# An Antibody Fv on the RING Domain of BARD1, Residue by Residue

Target sequence (BARD1): MQCQQWCNTRPALSRLIQLLSCPLCDSLMSDPCVLNNCNHHFCRRCIEWSISEKQASCPICLLPAWAKDVKSDRQIGTVIGCVSSMDSHILQGDDMEVLFLIL
Starting binder sequence (VH, then VL): VH: QVQLQQSGAELVRPGTSVKISCKASGYTFTSRGMGWVKQRPGHGLEWIGDINPGNGDTNYNEKFKGKATLTADTSSSTAYMQLSSLTSEDSAVYFCATRVLALSYWGQGTTLTVSS VL: DIQMTQSSSSFSVSLGDRTTITCKASEDIKKEVAWFQQKPGNAPRLLISGNGRRRTGVPSRFSGSGSGKDYTLSITSLQTEDVATYYCQQFKSYPFTFGGGTKLEIK

Backbone model:
Amino acid sequence: MQCQQWCNTRPALSRLIQLLSCPLCDSLMSDPCVLNNCNHHFCRRCIEWSISEKQASCPICLLPAWAKDVKSDRQIGTVIGCVSSMDSHILQGDDMEVLFLIL
Amino acid sequence: QVQLQQSGAELVRPGTSVKISCKASGYTFTSRGMGWVKQRPGHGLEWIGDINPGNGDTNYNEKFKGKATLTADTSSSTAYMQLSSLTSEDSAVYFCATRVLALSYWGQGTTLTVSS
Amino acid sequence: DIQMTQSSSSFSVSLGDRTTITCKASEDIKKEVAWFQQKPGNAPRLLISGNGRRRTGVPSRFSGSGSGKDYTLSITSLQTEDVATYYCQQFKSYPFTFGGGTKLEIK
């Protein structure tokens, strides 16, 4: 059930999880946000921790970023929910039929 | 990829001071805090404090105020912890770790032995 | 200071079994808990933050749950590489504090 059924899907899913992970906490983003000026994405709590009056810049590219530039990204949040569900079912050995119904 | 490289093991006499370094790479040094943790057999893990390299702010566990001093040098992407007035109770492994919310990436540890 | 208590200091589990490690905070920490794995000679490794957010690269057999004062780390289908000591930590308020650790061994 494990490698034979999911061999091509597991590497693709791992790449998706990495792309959807917060660069500050290295986990799938929670309450994902984007910085308007540079389009880098973070967890809301992580970017709010990082941005201050004395340090108002993107942690990745250093372009100016203020608290008002932090915008929620609900579409990415929905994608993250789907990816998280797929990851749970595939690693627990659920068959393809269950995964198809979820997607 | 985030890496933290700590300075090597230290063997020192009581009453002296030591400065442990933690060189960061693979991320914007000022975008994450740096925490410090002490580990001794029988005492588990103890949070010493952290520093925000972006603004210099520090937070110390009261237990370590006067013992530990945290600094950061942004030009070299290196955080430092100085331990003063060393006693045998300071013999431990010391870790640096990045912090935004939780301690995330950890250095390899620095063993400090204070011996008379 | 918020005290974090891990009630079991060690226990043995069979390969492939499910196990849980518990951690109790002395006050409500609002899910601001992290779980670490440490193998002898190595630094701790963050597994889960915020009560369920698994770090990239951590196997899905690790999960975290709980609320208020009571939190658990679950490991399903235990593997040999899971032999380690596990620590909880609260990051709700300074000073951050760790549980005493739970050493996990294979029967």

## The site and the starting contacts

The target is BRCA1-associated RING domain protein 1 (BARD1) from Geodia barretti, possibly a single domain of it. BARD1 is best known as the partner of BRCA1 in a ubiquitin ligase. No assay is run here: the structures are modelled, and every effect on binding is a model's prediction.

The binder is an antibody Fv, with each chain numbered sequentially from its first residue. Its modelled site on the target combines greasy residues (L24, W49, P59), an acidic one (D26) and a basic one (K54). In the starting model, VH R32 forms a salt bridge with target D26, VH V100 lies against target L24, C46 and W49, and VL R54 pairs with target D87. Contacts can differ a little between models of the same design, so small changes deserve caution.

## CDR-H1, CDR-L2 and CDR-H3 at the center

Trial 1. Determine whether the VH R32K variant, a swap in CDR-H1, retains, exceeds, or falls short of the predicted binding of the parent sequence, here the starting design.

Result: It exceeds it, by prediction, and K32 is carried forward. R32 bonds to the backbone of target P23, rests against L24 and pairs with D26. K32 keeps the P23 bond and the D26 salt bridge, and adds a bond to the backbone of L24. Lysine is also positively charged, which probably explains why the pairing with acidic D26 survives. Elsewhere, VH D57 gains a salt bridge with target K54.

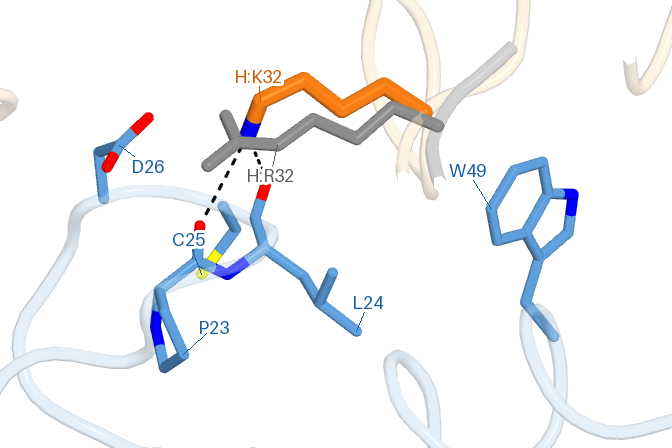
VH R32K near target P23, L24, C25, D26 and W49, with the old side chain gray, the new one orange and the target's residues blue. These views use one predicted model apiece and draw its polar contacts as dashes; a bond that most other predictions lack is treated as absent in the text.

Trial 2. Does VL R55Q, in CDR-L2, bring about stronger predicted binding than that of the parent sequence?

Result: No; predicted binding roughly matches the parent, which stays as it is. R55 bonds to the backbone of target C25, while Q55 bonds to target S27 instead. One polar contact replaces another, which may be why losing the charge makes little difference.

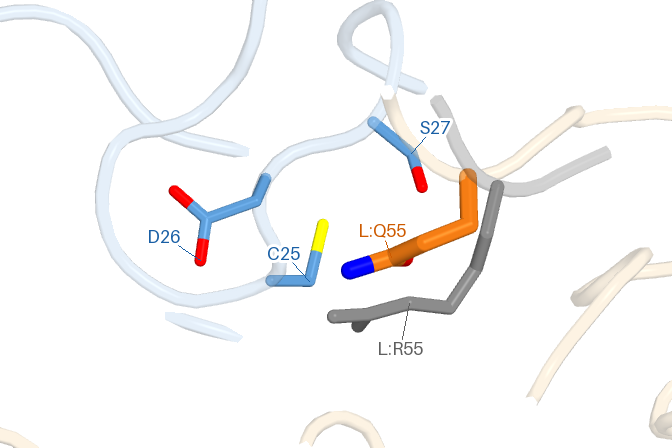
VL R55Q near target C25, D26 and S27.

Trial 3. Is the VH V100F variant, a swap in CDR-H3, worth synthesizing if the goal is tighter binding?

Result: No, it is predicted to bind far worse, and V100 stays. Both side chains lie against target L24, C46 and W49, so the contacts at this position don't explain the drop. The whole pose shifts, however: VH N52 leaves W49 and VH N55 leaves K54, while VH T28 and S31 pick up contacts with P59. The shift may be part of the cost.

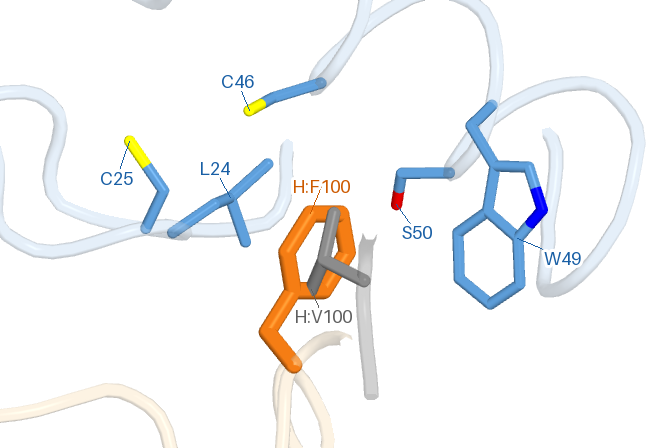
VH V100F near target L24, C25, C46, W49 and S50.

## CDR-H1, CDR-H2 and CDR-L2 around the center

Trial 4. Would you expect VH S31D (CDR-H1) together with VL T56K (CDR-L2) to loosen this binder's hold on the target?

Result: Yes, the hold is predicted to loosen, and neither swap is kept. D31 makes the same light contacts as S31, with target L24, W49 and P59. T56 grazes target D26, whereas K56 has no steady contact. VH K32 also loses its bond to the backbone of P23, a plausible contributor. With two swaps made at once, neither can be blamed alone.

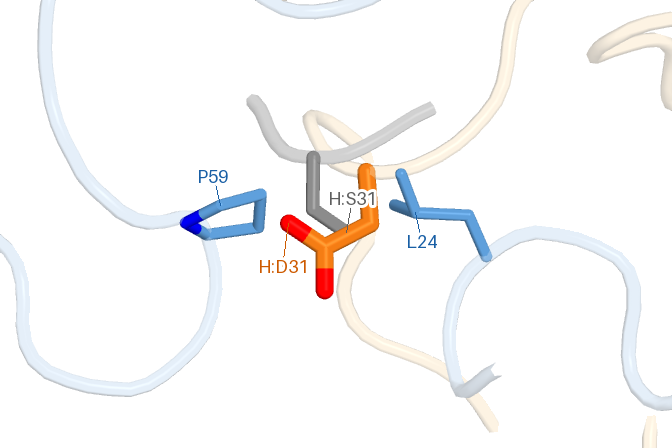
VH S31D near target L24 and P59.

Trial 5. Determine whether the variant with VH D57L (CDR-H2) and VL R53L (CDR-L2) retains, exceeds, or falls short of the predicted binding of the parent sequence.

Result: It falls far short, by prediction, and both swaps are dropped. D57 has a salt bridge with target K54; L57 only grazes E53. R53 bonds to the backbone of target L28 and rests against S30; L53 makes only light contact there. Leucine has neither charge nor polar groups in its side chain, so it cannot replace these interactions. The trial doesn't show which loss matters more.

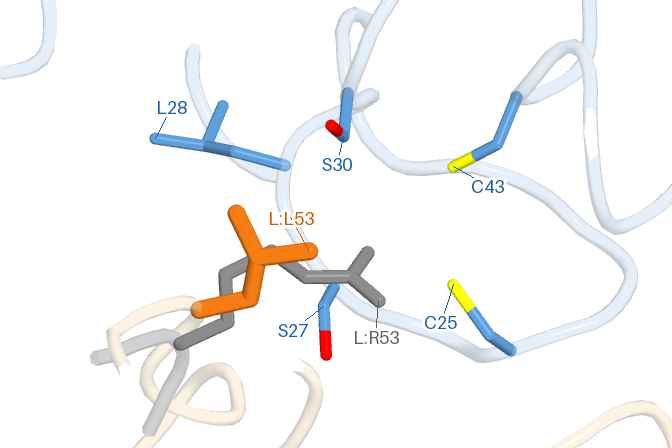
VL R53L near target C25, S27, L28, S30 and C43.

## CDR-H3 beside W49, and CDR-L2

Trial 6. Does pairing VH L101F (CDR-H3) with VL R55K (CDR-L2) bring about stronger predicted binding than that of the parent sequence?

Result: Yes, stronger binding is predicted, and both swaps are carried forward. L101 lies against target R45 and C46; F101 keeps those contacts and adds W49, perhaps because its aromatic side chain is larger. K55 gives up R55's bond to the backbone of C25 and rests against D26 instead. No variant separates the two swaps, so the credit stays shared.

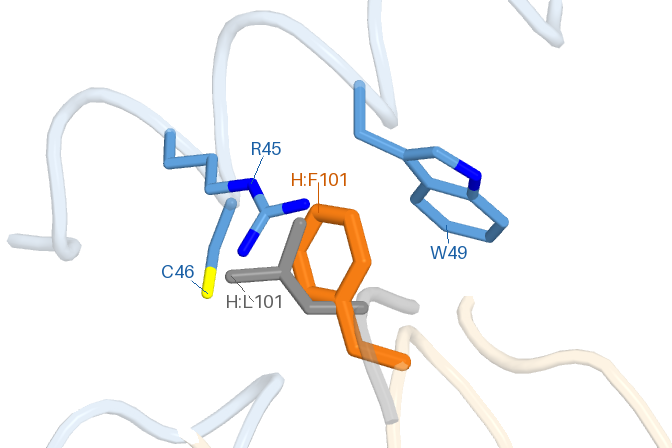
VH L101F near target R45, C46 and W49.

Trial 7. Is the VL R54K variant, in CDR-L2, worth synthesizing if the goal is tighter binding?

Result: No, it probably binds worse, according to the model, and R54 stays. R54 has a salt bridge with target D87 and a bond from its own backbone to S27. K54 keeps the salt bridge but loses the backbone bond, and VH F101 leaves W49. Positive charge alone, it seems, is not enough here.

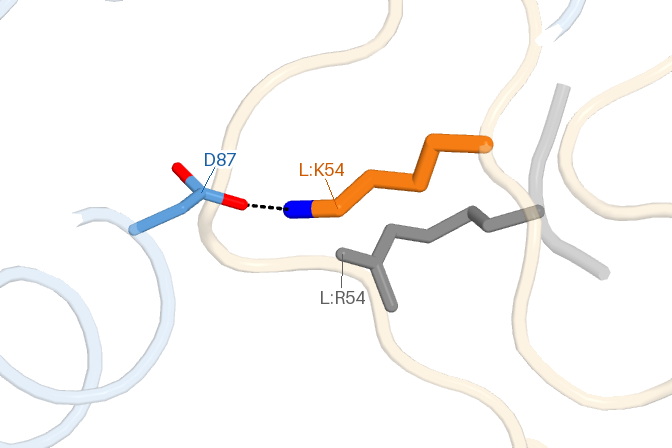
VL R54K near target D87.

Trial 8. Would you expect VL R54L, at the same position, to loosen this binder's hold on the target?

Result: Yes, the hold is predicted to loosen, and R54 stays again. L54 loses both the salt bridge with target D87 and the backbone bond to S27, leaving light contacts with D26, S27 and L28. An uncharged side chain cannot pair with D87, a likely part of the cost. New contacts from VH K32 to L24 and VH V100 to C46 don't make up for it.

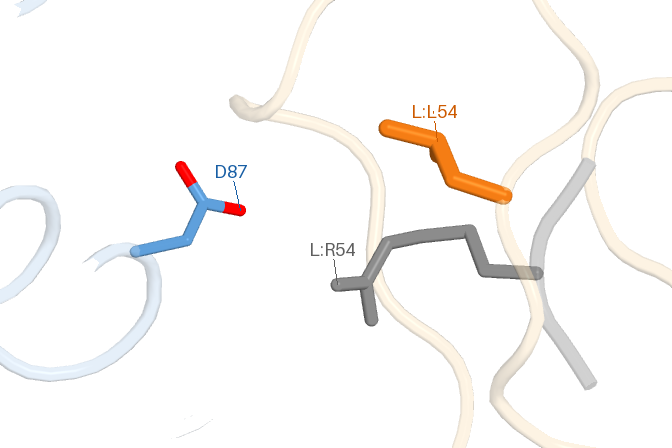
VL R54L near target D87.

## CDR-H1 and CDR-H2 near K54

Trial 9. Determine whether the VH T30L variant, in CDR-H1, retains, exceeds, or falls short of the predicted binding of the parent sequence.

Result: It roughly retains it, by prediction, so T30 stays. The backbone of T30 bonds to target K54; L30 has only light contact with K54 and Q55. That bond apparently contributes little to the predicted hold.

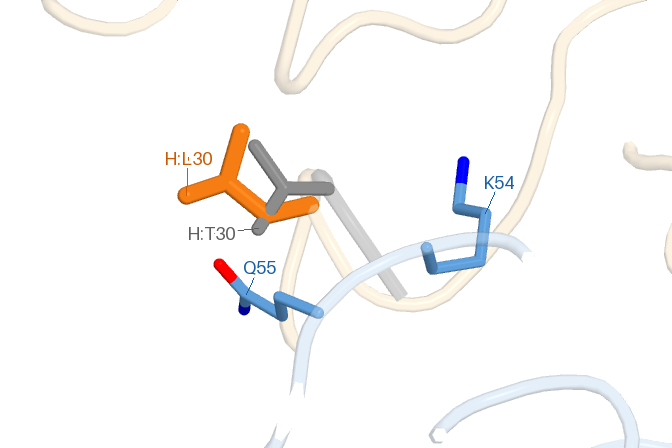
VH T30L near target K54 and Q55.

Trial 10. Does combining VH N52G (CDR-H2) with VL R53H (CDR-L2) bring about stronger predicted binding than that of the parent sequence?

Result: No, binding is predicted to weaken, and both swaps are dropped. N52 bonds to target K54 and to the backbone of E53; G52, with no side chain to offer, only grazes K54. H53 still rests against target S30 but loses R53's bond to the backbone of L28. Either loss could matter, and the trial doesn't divide the blame.

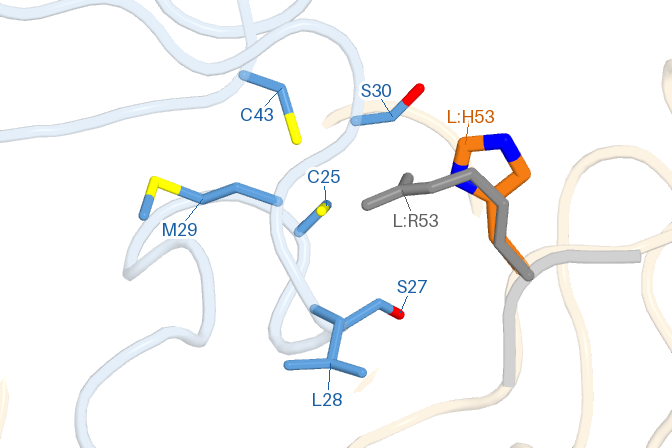
VL R53H near target C25, S27, L28, M29, S30 and C43.

Trial 11. Is the VH G54S variant, in CDR-H2, worth synthesizing if the goal is tighter binding?

Result: Probably not; predicted binding looks about the same, and G54 stays. Glycine and serine both make only light contact with target K54. Serine is small, which fits the near-absence of change.

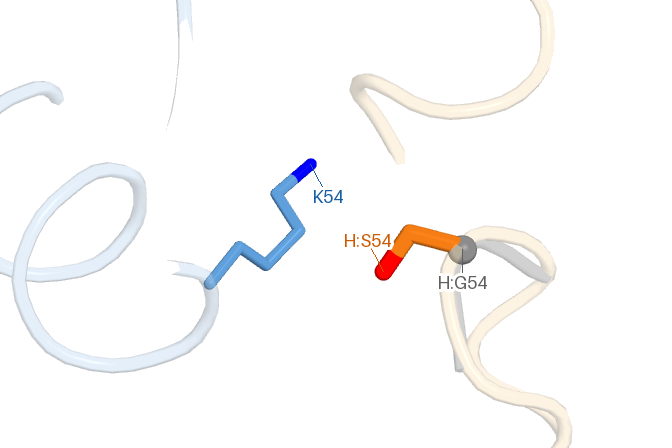
VH G54S near target K54.

## CDR-H3 over L24, W49 and D26, with CDR-H1

Trial 12. The parent sequence now carries VH K32, VH F101 and VL K55. Would you expect VH V100F, in CDR-H3, to loosen this binder's hold on the target?

Result: No, the model predicts that it tightens the hold, and F100 is carried forward. V100 lies against target L24 and W49; F100 reaches L24, C46, W49, S50 and K54, as a larger side chain plausibly can. VH T28 also gains contacts with I60 and L62, although VL E32 loses its salt bridge with R45. The same swap is predicted to be far worse in trial 3, before F101 and K55 are present. Its value therefore depends on its surroundings, though no trial shows which neighbor matters.

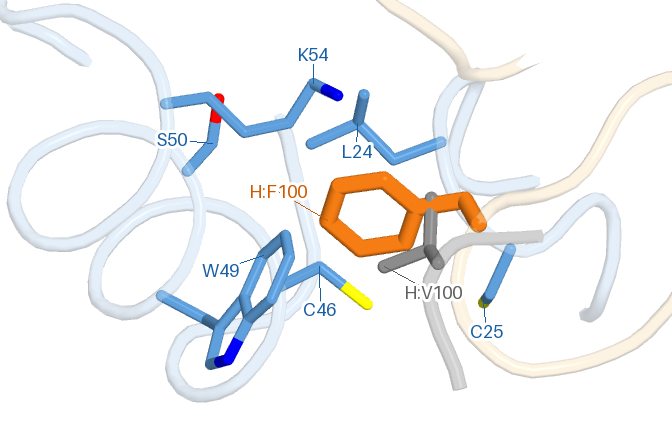
VH V100F near target L24, C25, C46, W49, S50 and K54.

Trial 13. Determine whether the VH Y105F variant, in CDR-H3, retains, exceeds, or falls short of the predicted binding of the parent sequence.

Result: It roughly retains it, by prediction, and Y105 stays. Tyrosine and phenylalanine both rest against target D26. The two differ only by a hydroxyl, which seems to add little here.

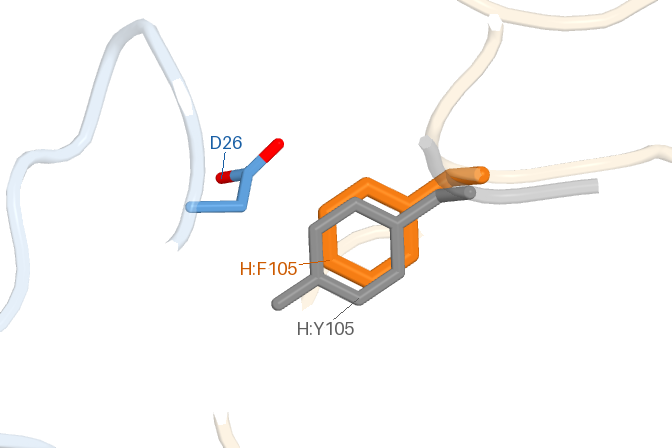
VH Y105F near target D26.

Trial 14. Does VH F100L, in CDR-H3, bring about stronger predicted binding than that of the parent sequence?

Result: No, binding is predicted to weaken greatly, and F100 stays. L100 still lies against target L24, C46 and W49 but loses S50 and K54. Leucine is smaller and not aromatic, which may account for the lost reach.

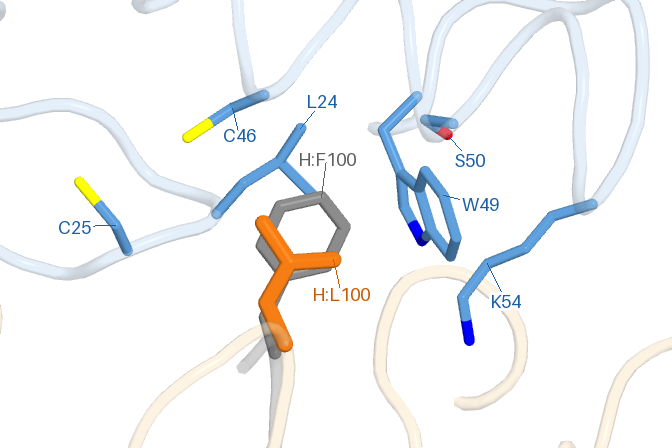
VH F100L near target L24, C25, C46, W49, S50 and K54.

Trial 15. Is the variant with VH T28F (CDR-H1) and VH S104Q (CDR-H3) worth synthesizing if the goal is tighter binding?

Result: No, it is predicted to bind far worse, and both swaps are dropped. T28 bonds to the backbone of target P59 and I60 and rests against L62; F28 keeps only L62, since its side chain cannot form hydrogen bonds of that kind. S104 bonds to D26, while Q104 bonds to the backbone of L24. The two effects remain entangled.

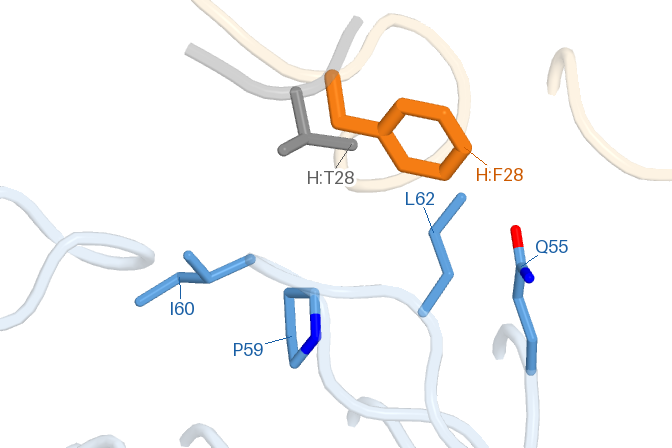
VH T28F near target Q55, P59, I60 and L62.

Trial 16. Would you expect VH Y105K, in CDR-H3, to loosen this binder's hold on the target?

Result: Yes, the hold is predicted to loosen, and Y105 stays. Y105 rests against target D26; K105 only grazes it, and no salt bridge forms in the model despite the opposite charges. VL K55 also leaves D26 for C25 and S27. Losing the aromatic contact is a likely part of the cost.

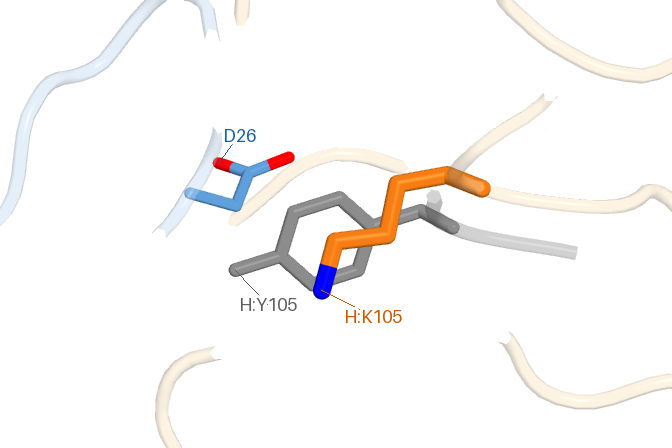
VH Y105K near target D26.

Trial 17. Determine whether the variant with VH F100M and VH Y105N, both in CDR-H3, retains, exceeds, or falls short of the predicted binding of the parent sequence.

Result: It falls far short, by prediction, and neither swap is kept. M100 keeps target L24, C46 and W49 but loses S50 and K54, the same two contacts lost with F100L. N105 only grazes D26. Methionine and asparagine both lack an aromatic ring, a plausible common weakness, but the pair cannot be split.

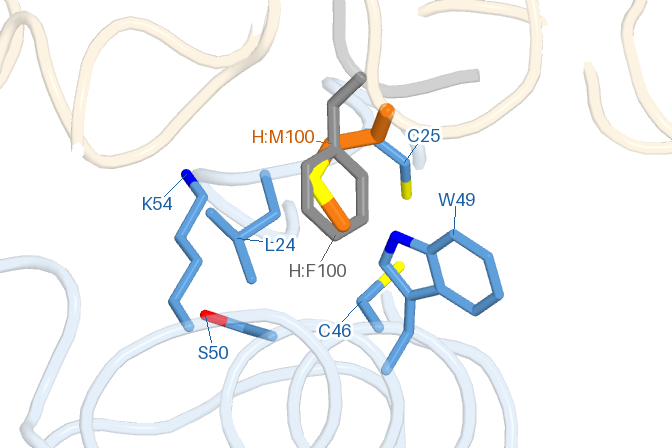
VH F100M near target L24, C25, C46, W49, S50 and K54.

## The final design

The best design overall is the one reached in trial 12, with VH R32K, V100F and L101F and VL R55K. It is predicted to bind far better than the starting design, and its interface is modelled with confidence.

Final binder sequence (VH, then VL): VH: QVQLQQSGAELVRPGTSVKISCKASGYTFTSKGMGWVKQRPGHGLEWIGDINPGNGDTNYNEKFKGKATLTADTSSSTAYMQLSSLTSEDSAVYFCATRFFALSYWGQGTTLTVSS VL: DIQMTQSSSSFSVSLGDRTTITCKASEDIKKEVAWFQQKPGNAPRLLISGNGRRKTGVPSRFSGSGSGKDYTLSITSLQTEDVATYYCQQFKSYPFTFGGGTKLEIK

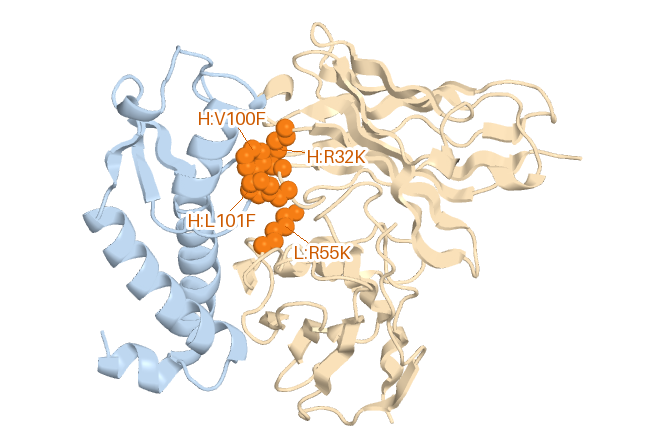
The whole final complex, with the target pale blue, the binder pale orange and the side chains that differ from the start as orange spheres.

## What this target wants from a binder

The predictions favor a large aromatic side chain at VH 100, over target L24, C46, W49, S50 and K54. Phenylalanine beats valine and leucine there, but only once F101 and K55 are in place; in the earlier setting it is predicted to do harm. F101 reaches W49 in the final model, though its own share of the gain is unproven.

Around target D26, they favor a positive charge at VH 32, with lysine ahead of arginine, and an aromatic ring at VH 105, where tyrosine and phenylalanine do about equally well and lysine does worse. At VL 54, arginine is preferred: both lysine and leucine are predicted to weaken binding. VL 55 looks more tolerant, since glutamine changes little and lysine's benefit is tied to F101.

Some advice must stay tentative because swaps came in pairs. Keeping VL R53 looks prudent, as both pairs that replace it are predicted to lose. The same caution covers VH D57, N52, T28, S104 and S31, and VL T56. VH T30 and G54 seem freer, since the single swaps tried there change little.

What the predictions advise against is trimming the aromatic side chain at VH 100 in the final design, or trusting charge alone at VH 105 or VL 54. They also suggest retesting a swap when its neighbors change.